# Reading the interface between a nanobody and a TerB family protein

The target is a TerB family tellurite resistance protein from a Myxococcales bacterium, possibly a single domain of it: MSRKPPSTSTIQQPMTDEDRVDLGAIAFVFLACSELTDCDLSSAEMGAIVSRIHTWLPVGDEPAVERALRAAVAEYEALETAEARLDQLGAHAARLRARLNHEQRTRIITDLITIAEADGRVLDAERGFIEAAARTFEVDLCACDPRASDPRACS

The starting binder is a nanobody of 121 residues: QVQLVESGGGLVQAGGSLRLSCTASGYSYIFDEMAWYRQAPGKERELVAAISSFRPPTYADSVKGRFTISRDNTKNTVSLQMDSLKPEDTAVYYCNARLTNGLTLTTTDFWGQGTQVTVSS

The predicted pose of the binder on its target:
């Protein structure tokens, strides 16, 4: 058989303290995209947020998704003004920009797009948020095509 | 345990249509990408169409305008509508789903067992 089931890759390393801080920052950024642009967070959007946070974990740590999201919600709600929320978003974005490589920053942007499209429509405000995030992370939105970077597309 | 199950293959006359469907079980979240590949006898497996969670679909040049990929994330299903079929479309069609981990950048691919599409003259 010329096609074998692909091997499931296992994440071999436990999540570091810095990875946990990064996960919290990622959760806050994902939440803020929805909360600052759409006051009525849909169940489809929340499901997408959970789904994309999950892809940033070591295998088998489902409770870490819930913890990161709860922490992000608590942090967001404790900030009383839009200005304070935007300032904290900037701090999280700056940390992620400094710690993530270009491929990881690109993935933050593709995750935001996935979340924004969760119910089949992207609001103009969400598009604006994603464009601003792409500028901050120095990500070219045209270069987010996963097939262009996938060697198996040539096979 | 993730499983991809294809359906909808079969025998069809040239000019006809088929709709392939693939459903993932054992994974309740959104895959980064789902795709259809095909492999004709004696040829390499080739990408036919792909649809990510964030970008419009892409297509091989040989199927543009005739094939349409779509997905339903609520059912973890990807479909391929194949119109204006030609004998050269004869192949085994494979469903693929892809996950990339953001921390490790490790990519995992899941494959279906394939479904035969045969287009007669």
């Amino acid at each position: 058989m010329s096609r074998k089931p692909p091997s499931t890759s296992t994440i071999q390393q436990p999540m570091t303290d810095e990875d946990r801080v990064d996960l919290g920052a990622i959760a806050f950024v994902f939440l803020a995209c929805s909360e600052l642009t759409d006051c009525d967070l849909s169940s489809a959007e929340m499901g997408a947020i959970v789904s994309r946070i999950h892809t940033w974990l070591p295998v088998g740590d489902e409770p870490a998704v819930e913890r990161a999201l709860r922490a992000a919600v608590a942090e967001y709600e404790a900030l009383e003004t839009a200005e304070a929320r935007l300032d904290q978003l900037g701090a999280h974005a700056a940390r992620l920009r400094a710690r993530l490589n270009h491929e990881q920053r690109t993935r933050i942007i593709t995750d935001l797009i996935t979340i924004a499209e969760a119910d089949g429509r992207v609001l103009d405000a969400e598009r604006g948020f994603i464009e601003a995030a792409a500028r901050t992370f120095e990500v070219d939105l045209c270069a987010c095509d996963p097939r262009a970077s996938d060697p198996r597309a040539c096979s | 345990q993730v499983q991809l199950v294809e359906s909808g293959g079969g025998l069809v006359q040239a000019g006809g249509s088929l709709r392939l469907s693939c459903t993932a079980s054992g994974y309740s979240y959104i895959f980064d990408e789902m795709a259809w590949y095909r492999q004709a006898p004696g040829k390499e497996r080739e990408l036919v169409a792909a649809i990510s969670s964030f970008r419009p679909p892409t297509y091989a040049d040989s199927v543009k305008g005739r094939f349409t990929i779509s997905r339903d994330n609520t059912k973890n299903t990807v479909s391929l509508q194949m119109d204006s079929l030609k004998p050269e479309d004869t192949a085994v069609y494979y469903c693929n789903a892809r996950l990339t981990n953001g921390l490790t950048l490790t990519t995992t691919d899941f494959w279906g067992q394939g479904t035969q599409v045969t287009v007669s003259s």

The site is mostly helical. In the starting complex, the binder's CDR1 sets Tyr29 and Ile30 against the helix bearing the target's Ser51, while its Asp32 pairs with the target's Arg52 and Arg107. CDR2 brings Ser53 and Phe54 to the helix around the target's Thr110 and Thr114. CDR3, from Thr100 to Leu105, runs past the target's Thr55, Trp56, Leu57 and Gln104.

Residues are numbered sequentially along each chain, without an antibody numbering scheme. Every structure and binding outcome here is computed rather than measured. Each round makes one swap in the current lead, the best binder up to that point.

## Round 1: asparagine 101 to alanine

For the alanine 101 variant, the predicted strength of binding shrinks sharply. The binder's Asn101 touches the target's Ile11 and hydrogen-bonds to the backbone of Leu57. With alanine, the nanobody cannot be placed reliably. A methyl group may be too short to support this part of CDR3, so we keep asparagine.

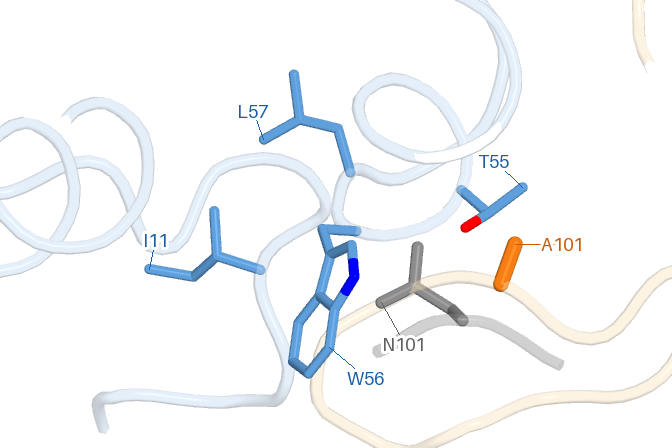
Asparagine 101 to alanine near the target's Ile11, Thr55, Trp56 and Leu57, with the old side chain gray, the new one orange and target residues blue. Each close-up shows one of several predicted models, with close polar atoms joined by dashes; the text follows the consensus of the predictions, so the two can differ.

## Round 2: serine 53 to glycine

Once glycine replaces serine 53, the binder is expected to hold the target far more loosely. Ser53 both nestles against the target's Thr114 and hydrogen-bonds to it, and the variant has no dependable docked position. Glycine removes the hydroxyl and frees the backbone, either of which could unsettle CDR2. Serine stays.

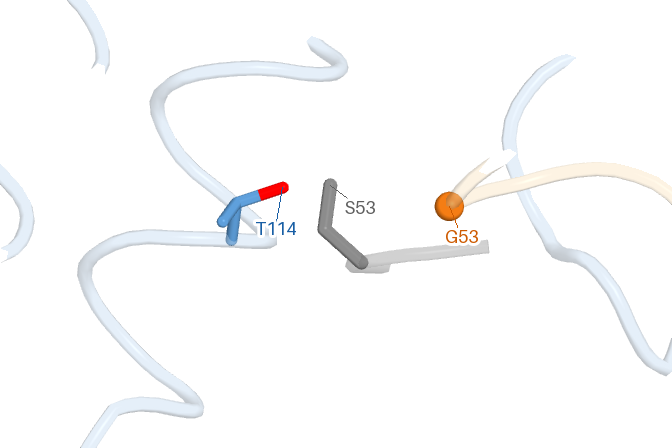
Serine 53 to glycine beside the target's Thr114.

## Round 3: aspartate 109 to proline

Aspartate 109 to proline is predicted to be highly unfavorable for binding. The binder's Asp109 has no lasting contact with the target, so lost contacts cannot explain why the complex becomes uncertain. Proline restricts the backbone and might distort the base of CDR3. We leave it out.

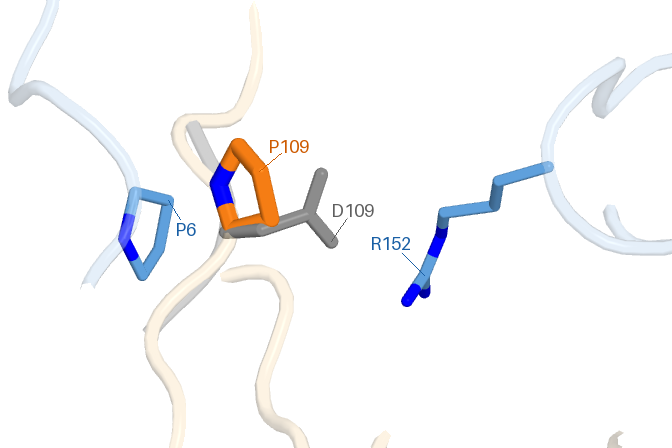
Aspartate 109 to proline, overlaid on the earlier pose, with the target's Pro6 and Arg152.

## Round 4: phenylalanine 110 to aspartate

Versus the current lead, the aspartate 110 variant is predicted to be a much weaker binder. Phe110 also makes no persistent target contact, yet without it no convincing complex forms. My guess is that the ring supports the nanobody's own loop, a job a small charged group would do poorly. The lead is unchanged.

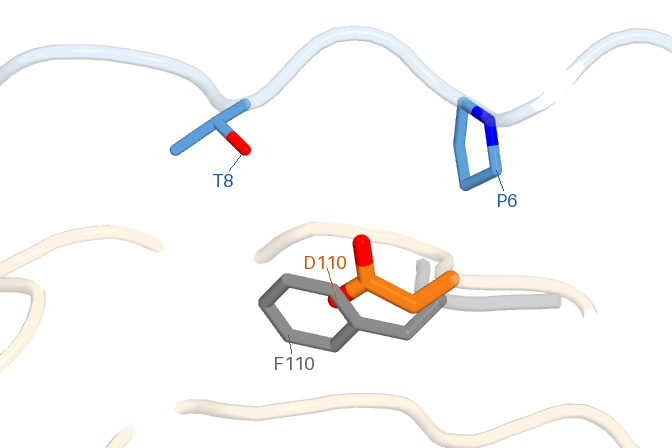
Phenylalanine 110 to aspartate, overlaid on the earlier pose, with the target's Pro6 and Thr8.

## Round 5: glycine 102 to serine

Swap glycine 102 for serine and the nanobody ends up a stronger binder in the prediction. Glycine offers only backbone hydrogen bonds, to the target's Thr55 and Gln104. Serine keeps the first, drops the second, adds hydrogen bonds to Thr55 and Arg107, and fits against both of them and Trp56.

The pose shifts too: the binder's Thr100 now leans on the target's Arg107, while its Thr104 leaves Ile11. A small hydroxyl suits these polar neighbors, though the gain could owe as much to the repositioning. This becomes the current lead.

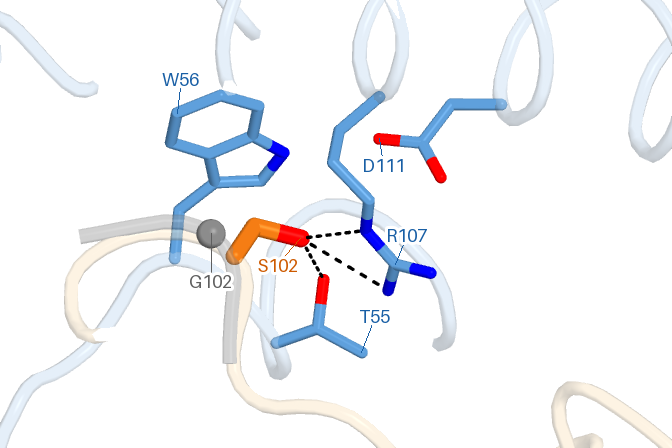
Glycine 102 to serine among the target's Thr55, Trp56, Arg107 and Asp111.

## Round 6: proline 56 to threonine

When proline 56 becomes threonine, the predicted grip on the target strengthens. The binder's Pro56 merely rests against the target's Pro146, whereas threonine hydrogen-bonds to Asp145 and Arg147. Nearby, the binder's Phe54 picks up the target's Cys144, and its Arg55 bonds to the backbone of Glu117.

Threonine brings a hydroxyl and a free backbone amide, which plausibly suit this charged stretch better than proline's ring. The current lead now carries Thr56 and Ser102.

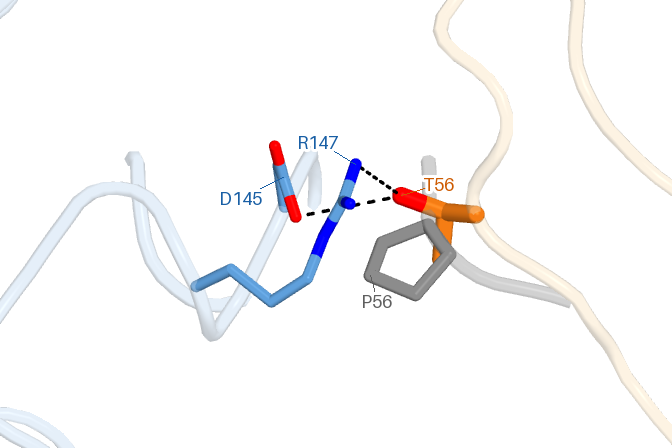
Proline 56 to threonine, with the old binder overlaid on the new pose, beside the target's Asp145 and Arg147.

## Round 7: glutamate 33 to arginine

For the arginine 33 variant, modelled binding strength falls steeply. The binder's Glu33 holds no regular target contact, so the loss of a trustworthy pose has no direct explanation. Reversing the charge might disturb neighboring Asp32 and its two arginine partners on the target. Glutamate stays.

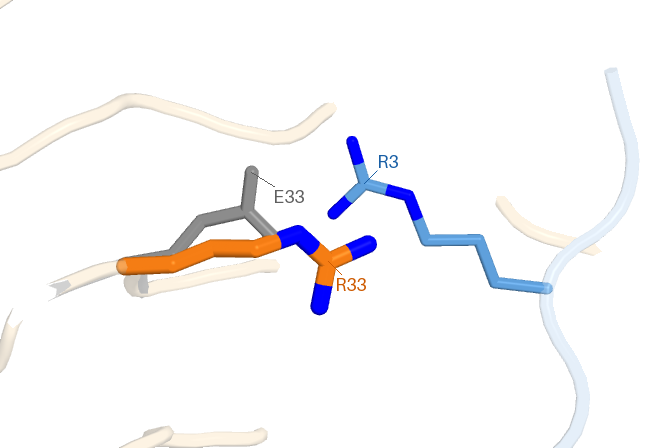
Glutamate 33 to arginine, overlaid on the earlier pose, with the target's Arg3.

## Round 8: aspartate 32 to phenylalanine

With phenylalanine in place of aspartate 32, the binder is predicted to bind much more loosely. Asp32 forms salt bridges with the target's Arg52 and Arg107, tying CDR1 to two helices at once. A bulky, uncharged ring cannot make those bridges, which probably explains why the variant finds no settled position. We keep aspartate.

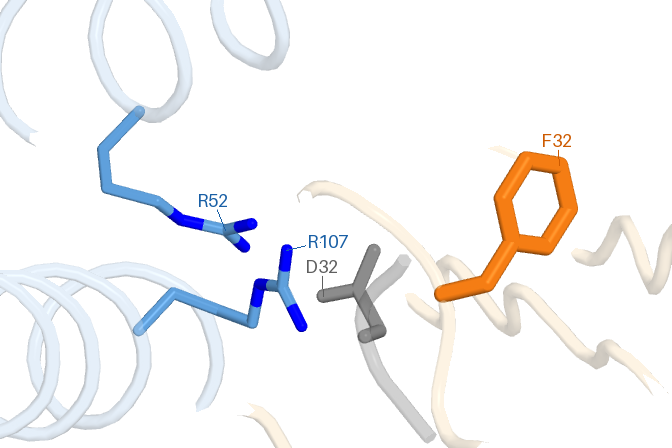
Aspartate 32 to phenylalanine, overlaid on the earlier pose, with the target's Arg52 and Arg107.

## Round 9: threonine 106 to glutamate

Threonine 106 to glutamate is roughly neutral for predicted binding. Neither side chain engages the target consistently, so the added charge seems to find neither a partner nor an obstacle. The current lead retains threonine.

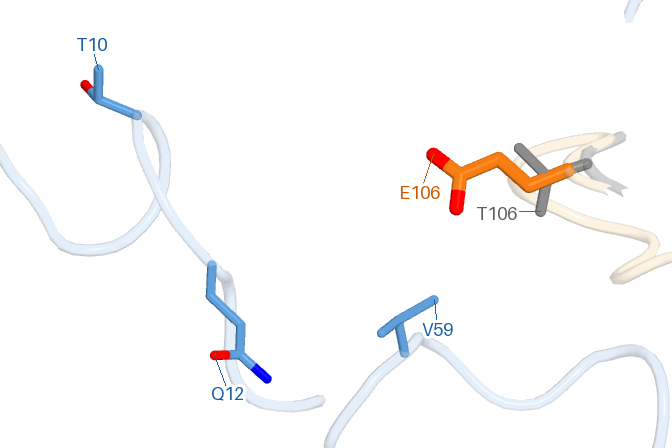
Threonine 106 to glutamate, with the target's Thr10, Gln12 and Val59.

## Round 10: phenylalanine 54 to glutamate

Against the current lead, the glutamate 54 variant is expected to be far the weaker binder. Phe54 lies across the target's Thr110, Ile113, Cys144 and Asp145, and its backbone bonds to Arg147. The variant cannot be docked with confidence. Glutamate likely forfeits the nonpolar packing while putting a negative charge near the target's Asp145. The ring stays.

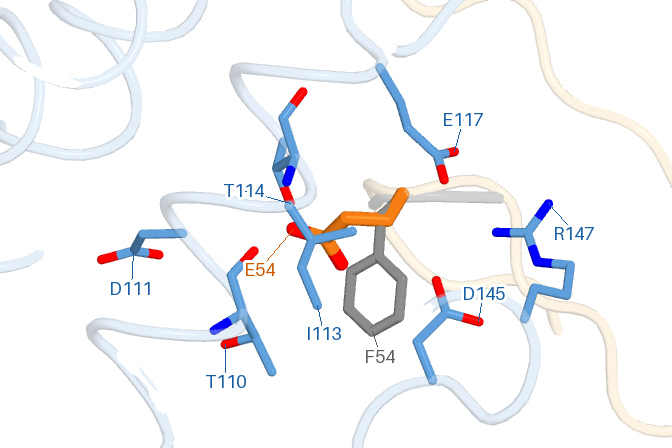
Phenylalanine 54 to glutamate, overlaid on the earlier pose, with target residues including Thr110, Ile113, Asp145 and Arg147.

## Round 11: serine 102 to proline

Swap serine 102 for proline and the modelled binder ends up much weaker. Proline still touches the target's Thr55, Trp56 and Arg107, but all of serine's hydrogen bonds vanish, including the one between backbones at Thr55. The pose moves, and the binder's Thr100, Asn101 and Leu103 each lose a contact.

Proline has no amide hydrogen to donate and stiffens the loop, so I infer that packing cannot stand in for the backbone pairing. Serine remains.

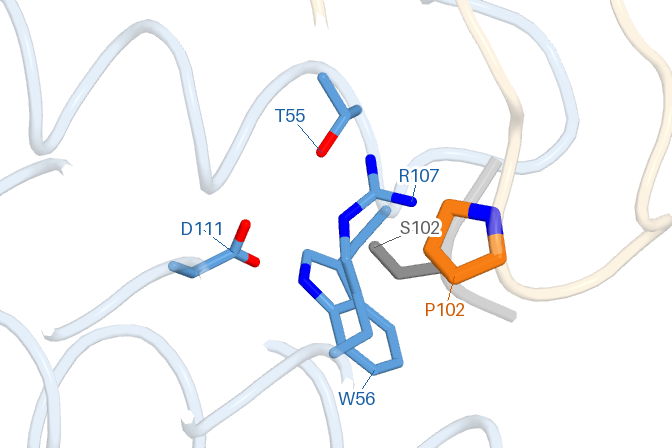
Serine 102 to proline among the target's Thr55, Trp56, Arg107 and Asp111.

## Round 12: leucine 103 to phenylalanine

When leucine 103 becomes phenylalanine, binding should persist essentially unchanged. Leucine sits against the target's Met15, Val21 and Pro58. Phenylalanine keeps Val21 and trades the others for Arg20 and Trp56, while the backbone bond to Gln104 survives. This patch apparently accepts either hydrophobic shape, and the lead keeps leucine.

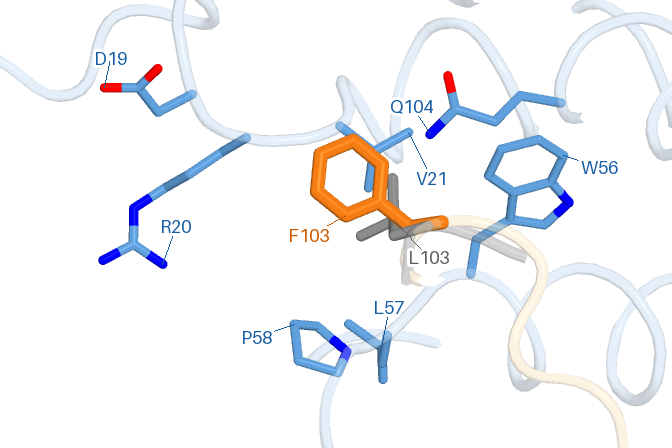
Leucine 103 to phenylalanine, with target residues including Arg20, Val21, Trp56, Pro58 and Gln104.

## Round 13: serine 102 to glycine

For the glycine 102 variant, predicted binding strength holds about level. Serine's side-chain contacts go, but the backbone pairing with the target's Thr55 remains and the backbone bond to Gln104 returns. The binder's Leu103 exchanges Val21 for Leu57, and its Thr100 and Asn101 each lose a contact.

This reverses round 5 without erasing the gain, perhaps because the binder's Thr56 now steadies the complex. Glycine and serine share the backbone bond that proline loses, which points to that bond as the main requirement. The lead keeps serine.

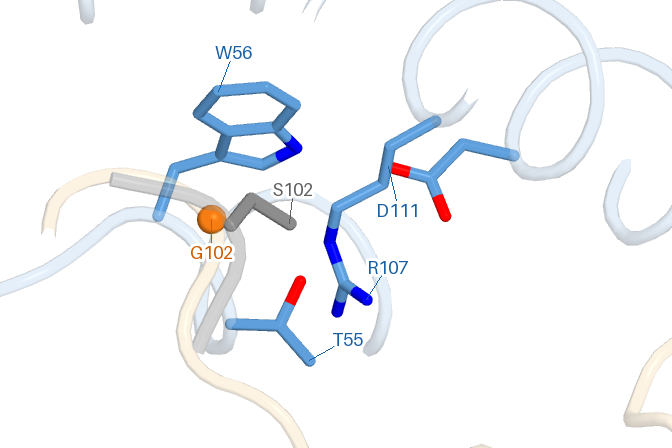
Serine 102 to glycine among the target's Thr55, Trp56, Arg107 and Asp111.

## Round 14: arginine 98 to histidine

Once histidine replaces arginine 98, the binder is expected to bind much as before. Neither residue keeps up a contact with the target, and the long, positive side chain appears dispensable. With nothing gained, arginine stays.

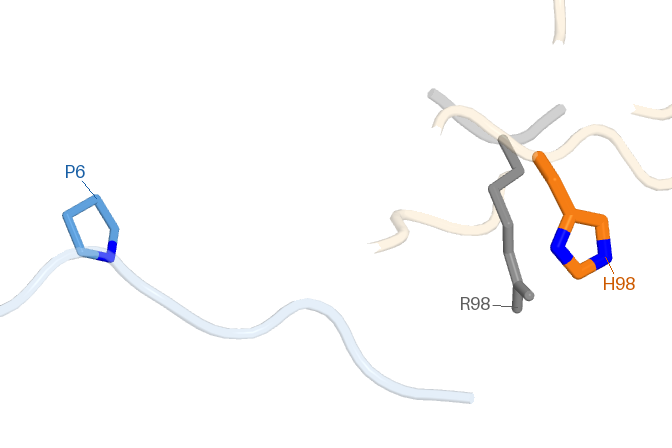
Arginine 98 to histidine, with the target's Pro6.

## Round 15: asparagine 101 to methionine

Asparagine 101 to methionine is computed to be about neutral for binding. In the current lead, Asn101 hydrogen-bonds to the backbone of the target's Thr55 and Leu57; methionine simply lies against Thr55. The binder's Ser102 gains a backbone bond to Gln104 but stops packing against Thr55, and its Phe54 loses Cys144.

So asparagine's hydrogen bonds are replaceable here. Methionine may supply bulk that alanine lacked, although alanine was tried in the starting design, which clouds the comparison. We keep asparagine.

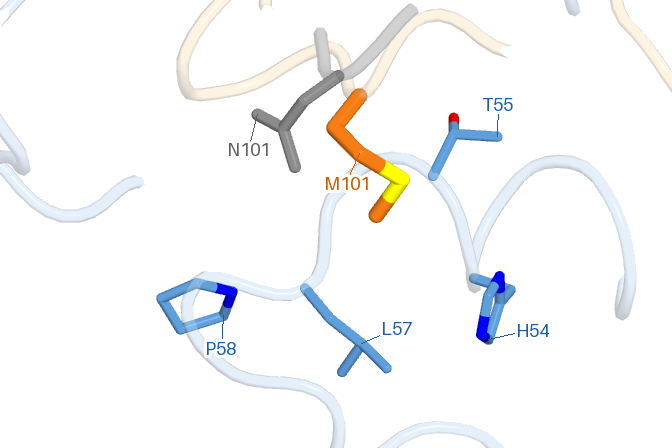
Asparagine 101 to methionine near the target's His54, Thr55, Leu57 and Pro58.

## Round 16: arginine 98 to leucine

Versus the current lead, the leucine 98 variant is probably an equally good binder, going by the prediction. Like arginine and histidine, leucine forms no stable target contact. The position seems largely indifferent to charge and polarity, and the lead stands.

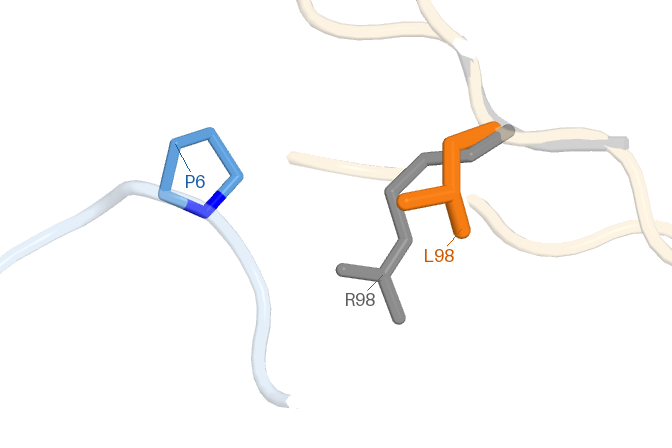
Arginine 98 to leucine, with the target's Pro6.

## Round 17: arginine 55 to glutamate

Swap arginine 55 for glutamate and the nanobody ends up a weaker binder in the model. Arg55 hydrogen-bonds to the backbone of the target's Glu117, whereas glutamate finds no regular partner. Farther off, the binder's Asn101 loses its bond to the target's Thr55. A carboxylate cannot donate to a backbone carbonyl and may be repelled by Glu117, so arginine stays.

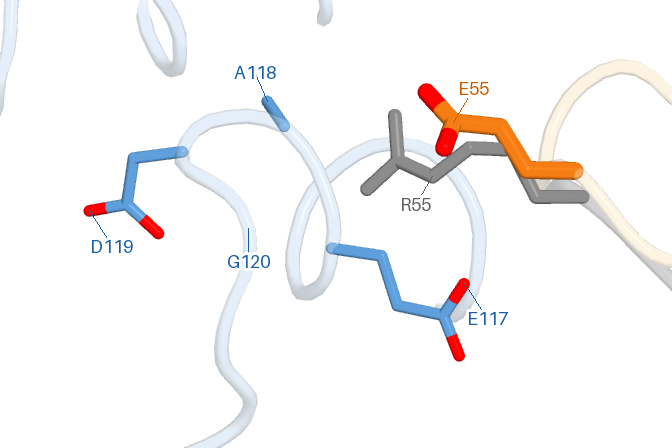
Arginine 55 to glutamate beside the target's Glu117, Ala118, Asp119 and Gly120.

## Round 18: serine 53 to asparagine

When serine 53 becomes asparagine, the predicted hold on the target should weaken. Asparagine still touches the target's Thr114 but loses the hydrogen bond, presumably because its longer side chain has the wrong geometry. Together with glycine's larger penalty, this suggests that both the packing and the bond count. Serine is retained.

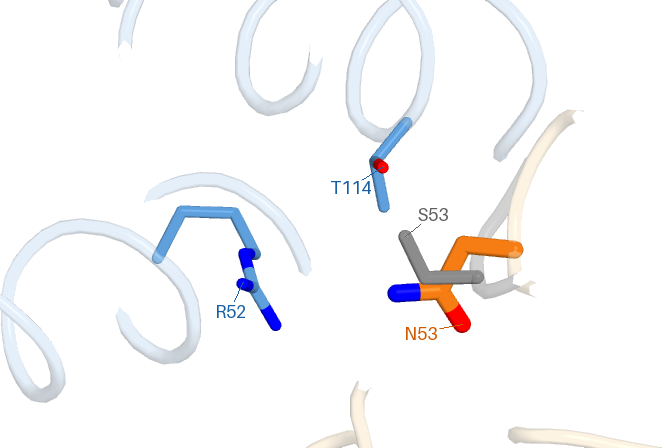
Serine 53 to asparagine near the target's Arg52 and Thr114.

## The final design

The best design is the lead from round 6, carrying glycine 102 to serine and proline 56 to threonine. It is predicted to bind far better than the starting nanobody, with a confidently modelled interface.

Its sequence is: QVQLVESGGGLVQAGGSLRLSCTASGYSYIFDEMAWYRQAPGKERELVAAISSFRTPTYADSVKGRFTISRDNTKNTVSLQMDSLKPEDTAVYYCNARLTNSLTLTTTDFWGQGTQVTVSS

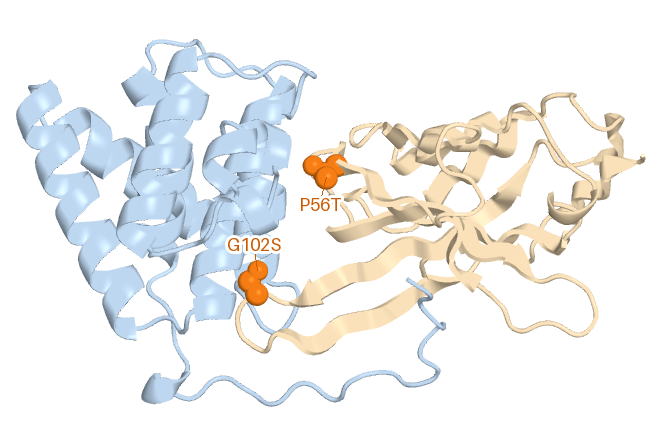
The whole final complex, with the target pale blue, the binder pale orange and the changed side chains, Thr56 and Ser102, as orange spheres.

## What this target wants from a binder

In CDR1, the predictions favor an aspartate at binder position 32, between the target's Arg52 and Arg107. The binder's Tyr29 and Ile30 also sit in the interface, as does Leu105 in CDR3, but none of these was varied.

In CDR2, they favor a small hydroxyl at 53 for the target's Thr114, an aromatic ring at 54 over Thr110 and Ile113, arginine at 55 for the Glu117 backbone, and threonine at 56 for Asp145 and Arg147.

In CDR3, they favor serine or glycine at 102, able to pair with the backbone of the target's Thr55, flanked by asparagine or methionine at 101 and leucine or phenylalanine at 103. Binder positions 98 and 106 tolerate the swaps tried.

The predictions argue against acids at 54 or 55, a bulky ring at 32, proline at 102, asparagine at 53, and trimming 53 or 101 to a minimal side chain. They also favor keeping the binder's Glu33, Asp109 and Phe110, where drastic swaps are costly even though these residues make no lasting contact with the target.